Editing a minibinder against IorB

The target is indolepyruvate oxidoreductase subunit IorB.

Target sequence: MRLDILIAGVGGQGNVLASRILARAAMEAGLPVRTSEVIGMAQREGVVMSQVRMGQGDYSALIPTGQADVLLGLELAETVRAINKVKKGAVVLANTATIQPVSVSLGLATYDTRQLTAFLQERTATLHLFDATALASQAGTFKATNMVLLGALSALDLLPFSADHLQSVVEKMMPPRLLPINQRAFALGRQAIGGA

Starting binder: MSEEEKLEEVLKHVLDYFEAKEVEKDEEDPNVYYFKDEEGKRVYRVKVKGQIIEVTPLPNSDVEDYEYIIKIYDYNN

Backbone model:
């Protein structure tokens, strides 16, 4: 059985680290795993699309268009842009926070998140949206948003290994000074899905 | 599988990712390819450097103005 995960975001949000953690967790669970990073080299912001493919089979590191089982969205607009890459019935887990382009920051345009969330709701059967950035800030830094989302992902029972297994991999890969913040972020993410 | 066969498989999936239709080899540089649309027009220039694939939109194409770098990892090799 193969699981295909897309991670959509912009540079600096920890796409690559999240991809590496999932790959390490799969490898330690005895699963074949391949990843790729597609990085847009625009003059302003860089788009980052990480792809994690785990399980048996002969497959490339890139997920065929429309075949991804899971979309993990670190940034709301990039989640919308990636929606054509997921299969029918895919699970979408997305942060509601956006990282506005410079032109919006200067007051040249308004970023309408209501249209983005409505678009996702119409196109996905299983959608989990929440403010992962706010939870990461509660854990100690907005930079732990990726760990919040990994925690939430682990609670959805989609991965071929337990949430505790994934958490142990996170803990192995963190420098000691960052460990408490990332442990809190992961736990907050697990609770955000498991809460009533 | 030989390294050349693995590259051809990867290029096929990269072609699909960028929604292009055909791959053309460069006549002089064996590491350079062009992706073509349905009308046979070159829309991307693609350069392969080991596990790194650079994808550059061509100036006369209607595609995005972004250059892309694709990095491939096989954790079990």
């Amino acid at each position: 059985m193969r699981l295909d995960i897309l991670i959509a975001g912009v540079g600096g949000q920890g796409n690559v680290l999240a991809s590496r953690i999932l790959a390490r967790a799969a490898m330690e669970a005895g699963l074949p795993v391949r990843t790729s990073e597609v990085i847009g080299m625009a003059q302003r912001e860089g788009v980052v699309m990480s792809q994690v493919r785990m399980g048996q089979g002969d497959y490339s590191a890139l997920i065929p268009t429309g075949q991804a089982d899971v979309l993990l969205g670190l940034e709301l607009a990039e989640t919308v842009r990636a929606i054509n890459k997921v299969k029918k019935g895919a699970v979408v887990l997305a942060n509601t926070a956006t990282i506005q382009p410079v032109s919006v920051s200067l007051g040249l345009a308004t970023y309408d998140t209501r249209q983005l969330t409505a678009f996702l709701q119409e196109r996905t059967a299983t959608l989990h949206l929440f403010d992962a950035t706010a939870l990461a800030s509660q854990a100690g830094t907005f930079k732990a948003t990726n760990m919040v989302l990994l925690g939430a992902l682990s609670a959805l029972d989609l991965l071929p290994f337990s949430a505790d297994h994934l958490q142990s991999v996170v803990e192995k890969m963190m420098p000691p000074r960052l460990l408490p913040i990332n442990q809190r972020a992961f736990a907050l993410g697990r609770q955000a899905i498991g809460g009533a | 599988m030989s390294e050349e066969e693995k590259l051809e498989e990867v290029l096929k999936h990269v072609l699909d990712y960028f929604e292009a239709k055909e791959v053309e080899k460069d006549e002089e540089d064996p590491n350079v390819y062009y992706f073509k649309d349905e009308e046979g027009k070159r829309v991307y220039r693609v350069k392969v450097k080991g596990q790194i694939i650079e994808v550059t939109p061509l100036p006369n194409s209607d595609v995005e103005d972004y250059e892309y770098i694709i990095k491939i990892y096989d954790y079990n090799n």

Nothing here is measured: every structure and every effect on binding is a model's prediction.

The starting binder is our first running best. Its helix residue Y17 touches target V38, L62 and K85, while its loop residue Y75 meets target A23, M27, V33 and T35. Does a design with Y17→W and Y75→F bind better?

Prediction: No, binding declines. The model cannot place this binder reliably. Keeping both positions aromatic is apparently not enough, though either edit could be responsible.

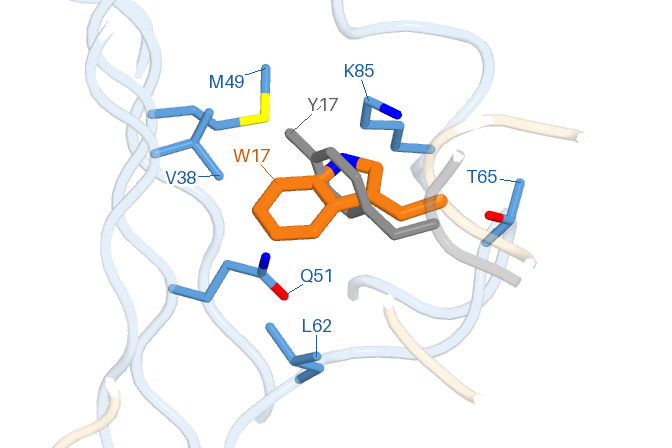
Y17→W near target V38, L62 and K85, with the old side chain gray, the new one orange and target residues blue. Here and below, any dashes link polar atoms that lie close in one sampled model; the discussion ignores those that don't recur across predictions.

On the binder's strand, I69 pairs its backbone with target I39 and touches M41, while binder I70 rests on target V38. Do I69→V and I70→T affect binding?

Prediction: They seem to, and binding weakens. No dependable pose emerges. Both side chains shrink and one turns polar, which may cost hydrophobic packing.

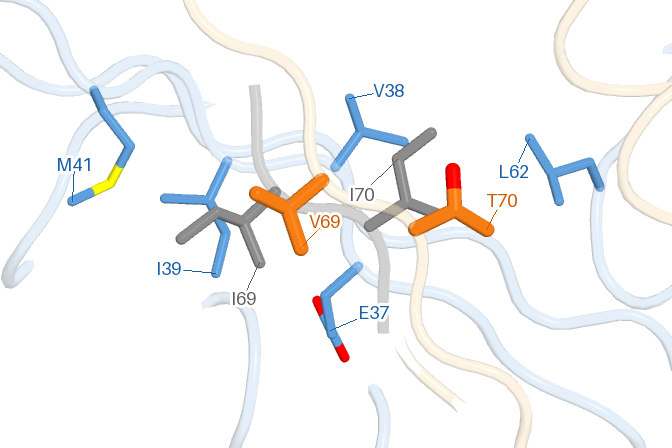
I69→V and I70→T, overlaid on the earlier pose, beside target V38, I39 and M41.

Return to binder Y17, against target V38, L62 and K85, and add binder N76, which touches target P32 and hydrogen-bonds to the V33 backbone. Would Y17→F with N76→M bind any differently?

Prediction: Yes, more weakly. The binder's placement is uncertain. Each edit removes a hydrogen-bonding group, and either loss might matter.

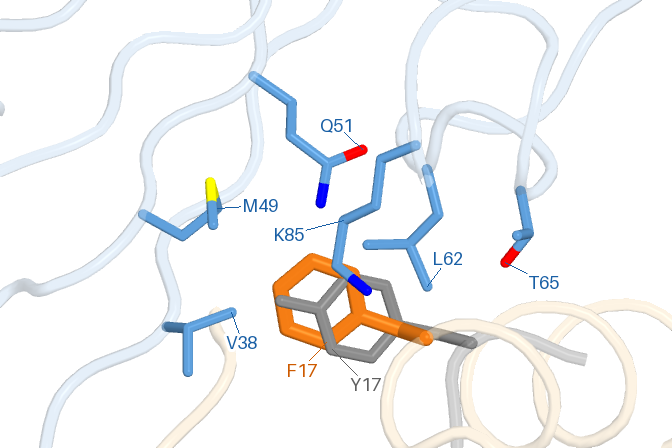
Y17→F among target V38, Q51, L62 and K85.

Binder E67, in the loop before the strand, shares a backbone hydrogen bond with target M41, and binder I70 covers target V38. Should we expect E67→K with I70→N to boost binding?

Prediction: No, expect a decline. The modelled contacts cannot be trusted, but as with threonine, a polar residue at position 70 may be a poor partner for valine.

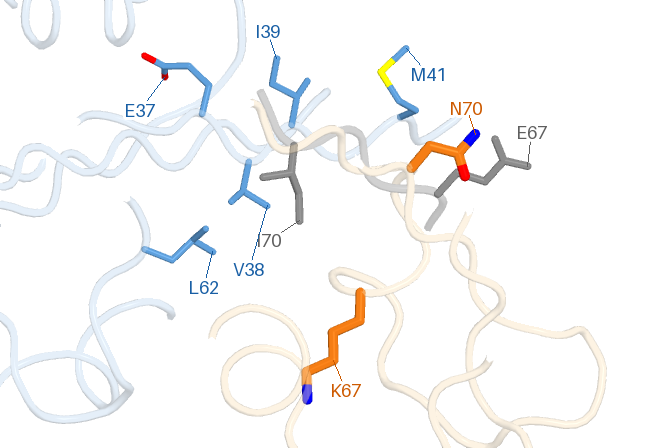
I70→N and E67→K, overlaid on the earlier pose, near target V38, M41 and L62.

Now take E67→P alone, at the binder residue whose backbone bonds to target M41. Does this improve on the running best?

Prediction: Yes, binding improves greatly, and this design becomes the running best. P67 keeps the backbone bond and also nestles against target M41. Proline can still accept a hydrogen bond through its carbonyl, and its ring plausibly suits the nonpolar methionine while stiffening the approach to the strand.

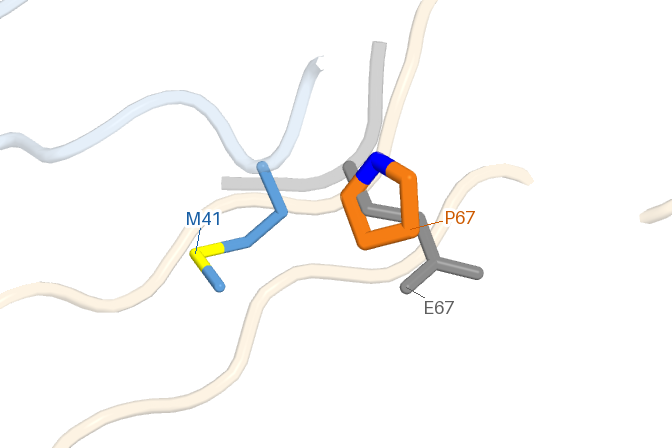
E67→P beside target M41.

Next door, binder Y68 lies over target V38, I39 and G40. Does Y68→E affect binding?

Prediction: It seems to, and binding weakens sharply. The model finds no convincing arrangement. A flat ring can cover the backbone exposed at a glycine, and a charged glutamate probably makes a poor substitute on this largely nonpolar patch.

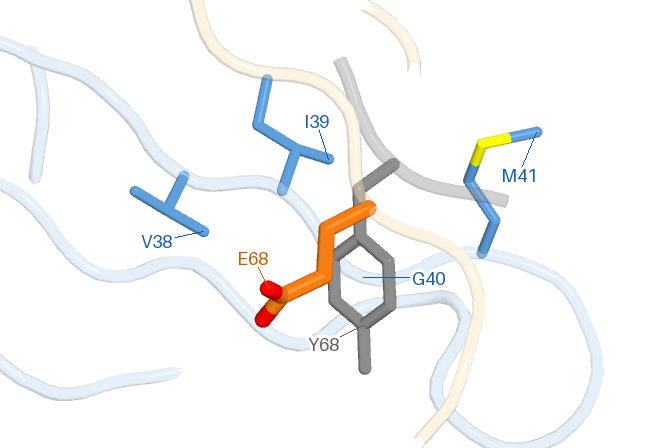
Y68→E beside target V38, I39 and G40.

Binder K71 pairs its backbone with target E37 and leans on target I39. Would K71→V leave binding any different?

Prediction: Yes, it is much weaker. There is no reliable pose to inspect. Valine generally suits strands, so the loss may reflect lysine's longer reach or its positive charge near the target's glutamate.

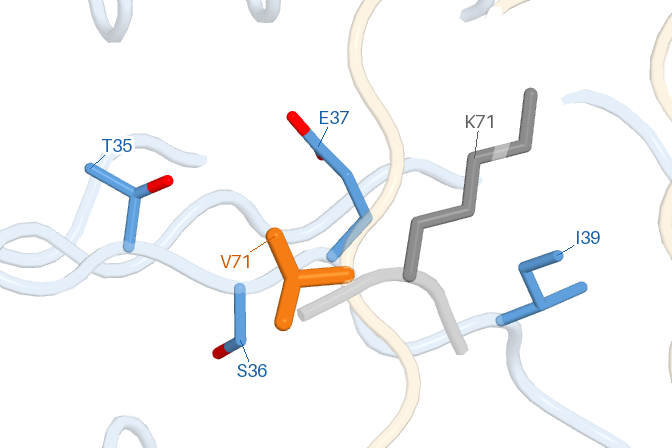
K71→V near target E37 and I39.

In the binder's helix, K6 has no lasting contact with the target, and V14 touches target L62. Should we expect a boost from K6→L with V14→A?

Prediction: Yes, a boost is likely, and both edits join the running best. Binder L6 reaches target S60, A14 only grazes target L62, and binder H13 now meets that leucine. The helix may settle more snugly, but neither edit can be credited alone.

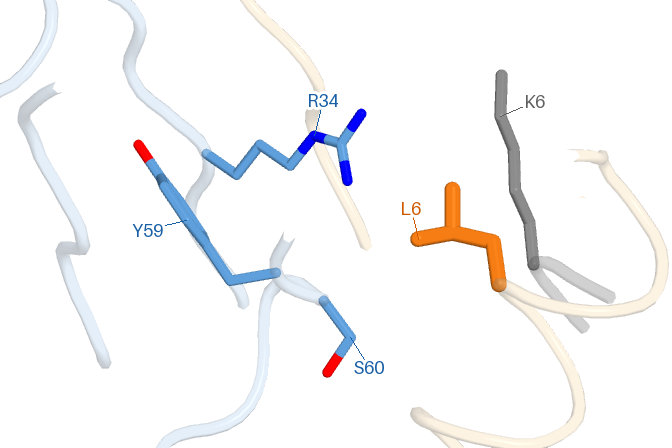
K6→L near target R34, Y59 and S60.

Binder Y66 covers target G40, M41 and A42 and hydrogen-bonds to the V47 backbone. Binder Y73 hydrogen-bonds to target R20 and pairs backbones with T35. Does the design with Y66→D and Y73→R bind better?

Prediction: No, binding declines steeply. D66 bonds instead to the backbone of target Q43 and R44, and R73 keeps only its backbone pairing. Elsewhere, binder K12 gains a salt bridge to target D58, while binder L6 leaves target S60. Lost aromatic packing could be the cause, as could a positive charge placed near target R20.

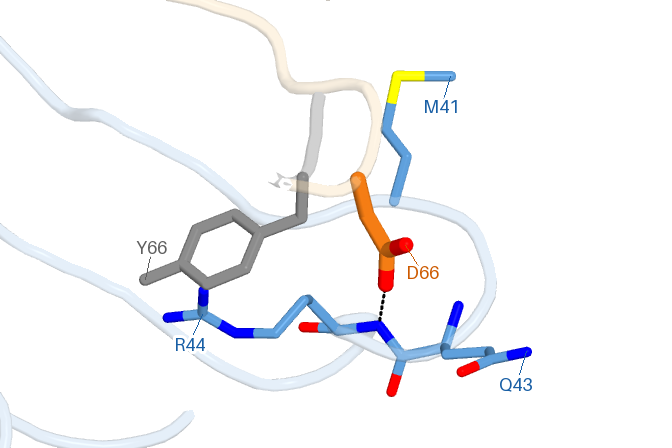
Y66→D near target M41, Q43 and R44, with the old binder overlaid on the new pose.

Binder V10 only brushes target S60 and L62. Does V10→T affect binding?

Prediction: It seems to, and binding weakens greatly. T10 sits against target L62, binder Y17 gains a hydrogen bond to target Q51, and binder Y66 loses its bond to target V47. These shifts hardly explain so large a drop. Partly burying a hydroxyl beside leucine may be the cost.

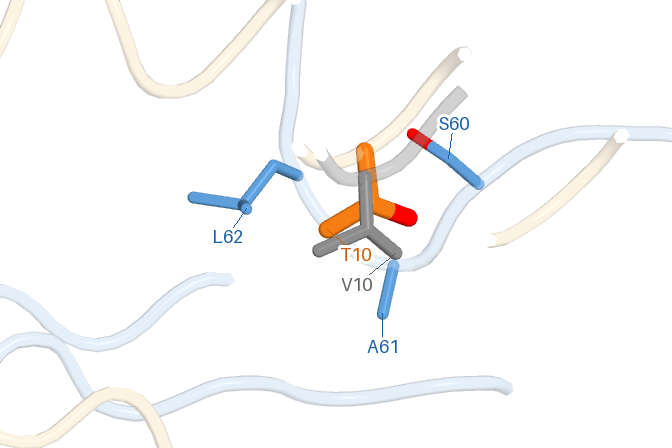
V10→T beside target S60, A61 and L62.

Binder E9 skims target S60. Binder H13 hydrogen-bonds to target S60 and the L62 backbone, and touches L62 and P64. Would E9→K with H13→T bind any differently from the running best?

Prediction: Yes, more strongly, and both edits are carried forward. K9 lies along target D58, Y59 and S60. T13 retains the histidine's contacts except the backbone bond, and binder Y17 gains contact with target L62 and a hydrogen bond to Q51. Lysine may suit the acidic D58 better than glutamate does, though the two edits' shares are unknown.

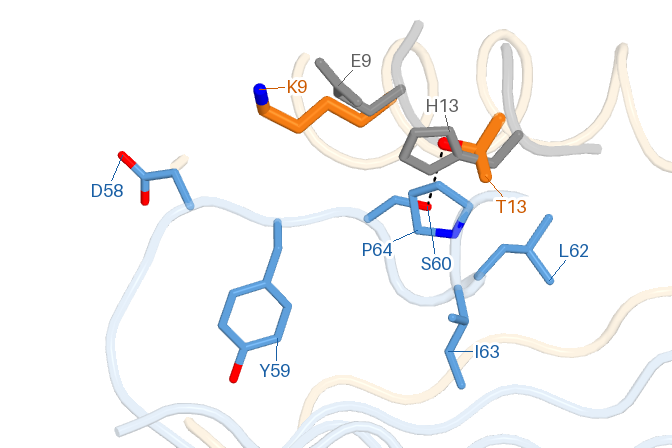
H13→T and E9→K along target D58, Y59, S60, L62 and P64.

Binder Y68 now rests on target I39 and G40, while binder I72 makes only glancing contact with target T35, S36 and A61. Do Y68→H and I72→Y improve binding?

Prediction: No, binding falls a long way. The binder adopts another pose, with H68 hydrogen-bonded to target T35 and Y72 just reaching target I39 and M41. This suggests that the pair disfavors the original strand alignment.

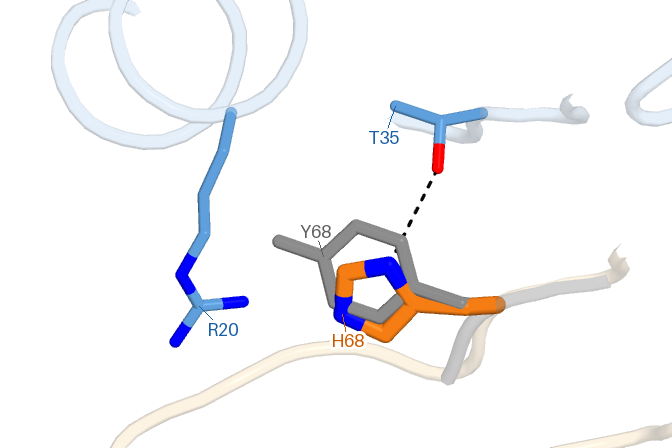
Y68→H near target R20 and T35, with the old binder overlaid on the new pose.

Suppose I72→Y, at that lightly engaged position, comes instead with Y66→E, replacing the ring over target G40, M41 and A42. Should we expect a boost?

Prediction: No, expect a large decline. Y72 settles against target S36 and A61, but E66 holds only target A42, and binder Y17 loses packing against target V38 and Q51. Losing the ring at 66 may again be costly, though the added bulk at 72 could contribute.

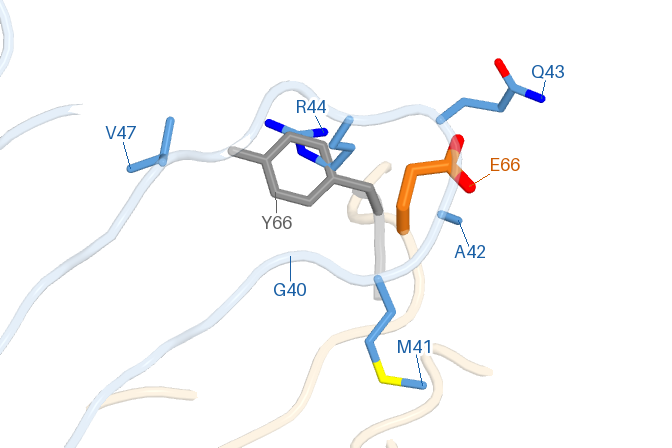
Y66→E near target G40, M41, A42 and Q43.

Binder V10 now sits against target A61 and L62, and binder Y66 still spans target G40 to A42. Does combining V10→T with Y66→E improve on the running best?

Prediction: No, binding declines severely. T10 has no stable target contact, E66 again keeps only target A42, and binder M1 and L6 lose their contacts. Since V10→T alone is harmful in the earlier design, we cannot tell how much the glutamate adds.

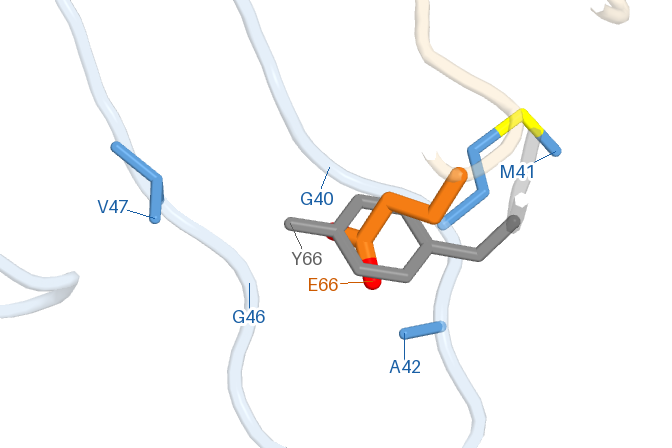
Y66→E beside target G40, M41, A42 and V47.

Consider again binder Y68, on target I39 and G40, and binder I72, just reaching target T35, S36 and A61. Do Y68→L and I72→T affect binding?

Prediction: They seem to, and binding is far weaker. L68 touches only target G40, T72 meets target A61, and binder Y17 leaves target V38. Alongside the glutamate and histidine results, this hints that position 68 needs a broad ring, although only the glutamate is tested alone.

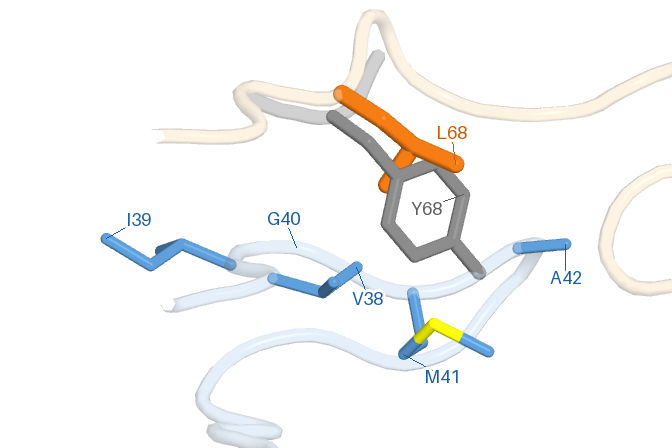
Y68→L beside target V38, I39 and G40.

Binder Y17 now contacts target V38, Q51, L62 and K85, with hydrogen bonds to Q51 and the I63 backbone. Binder Y68 remains on target I39 and G40. Would Y17→W with Y68→H bind any differently?

Prediction: Yes, more weakly. W17 reaches target M49 but gives up L62 and both hydrogen bonds, while H68 keeps only target G40. The missing hydroxyl at 17 and the smaller ring at 68 are both plausible causes.

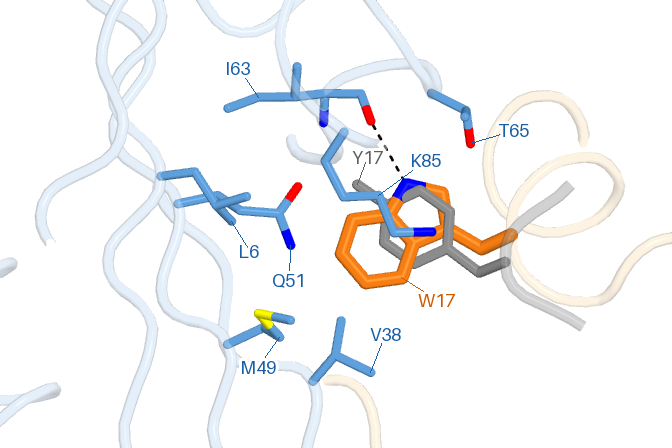
Y17→W among target V38, M49, Q51, I63 and K85.

The best design overall carries K6→L, E9→K, H13→T, V14→A and E67→P. Its interface is modelled with confidence, and it is predicted to bind far better than the start.

Final binder: MSEEELLEKVLKTALDYFEAKEVEKDEEDPNVYYFKDEEGKRVYRVKVKGQIIEVTPLPNSDVEDYPYIIKIYDYNN

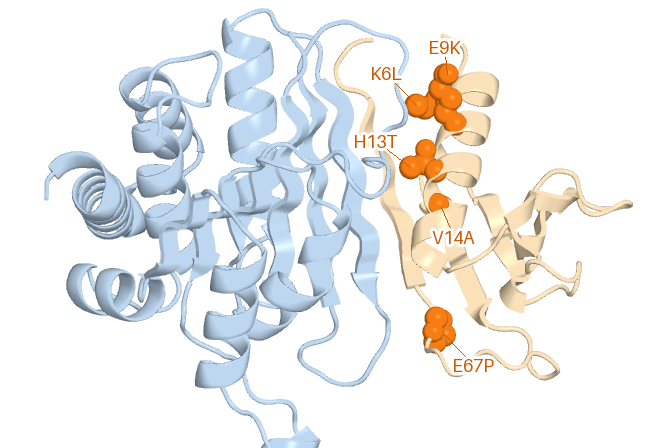
The final complex, with the target pale blue, the binder pale orange and side chains that differ from the start as orange spheres.

So what does this target want? The predictions favor a binder strand and flanking loops whose backbone, at positions 67, 69, 71, 73 and 75, pairs with target M41, I39, E37, T35 and V33. Single edits support proline at 67, tyrosine at 68 and lysine at 71. Paired edits suggest keeping tyrosine at 66 and a hydrophobic residue at 70. At the far end, binder D74 forms a salt bridge with target R34, and binder Y75 covers target A23 and M27.

The predictions also favor a helix lying along the target loop from D58 to P64, with nonpolar valine at binder position 10, a hydrogen-bonding tyrosine at 17, and the pairs L6 with A14 and K9 with T13. They argue against threonine at 10, glutamate at 68 and valine at 71, and less directly against acids at 66, polar residues at 70 and other aromatics at 17.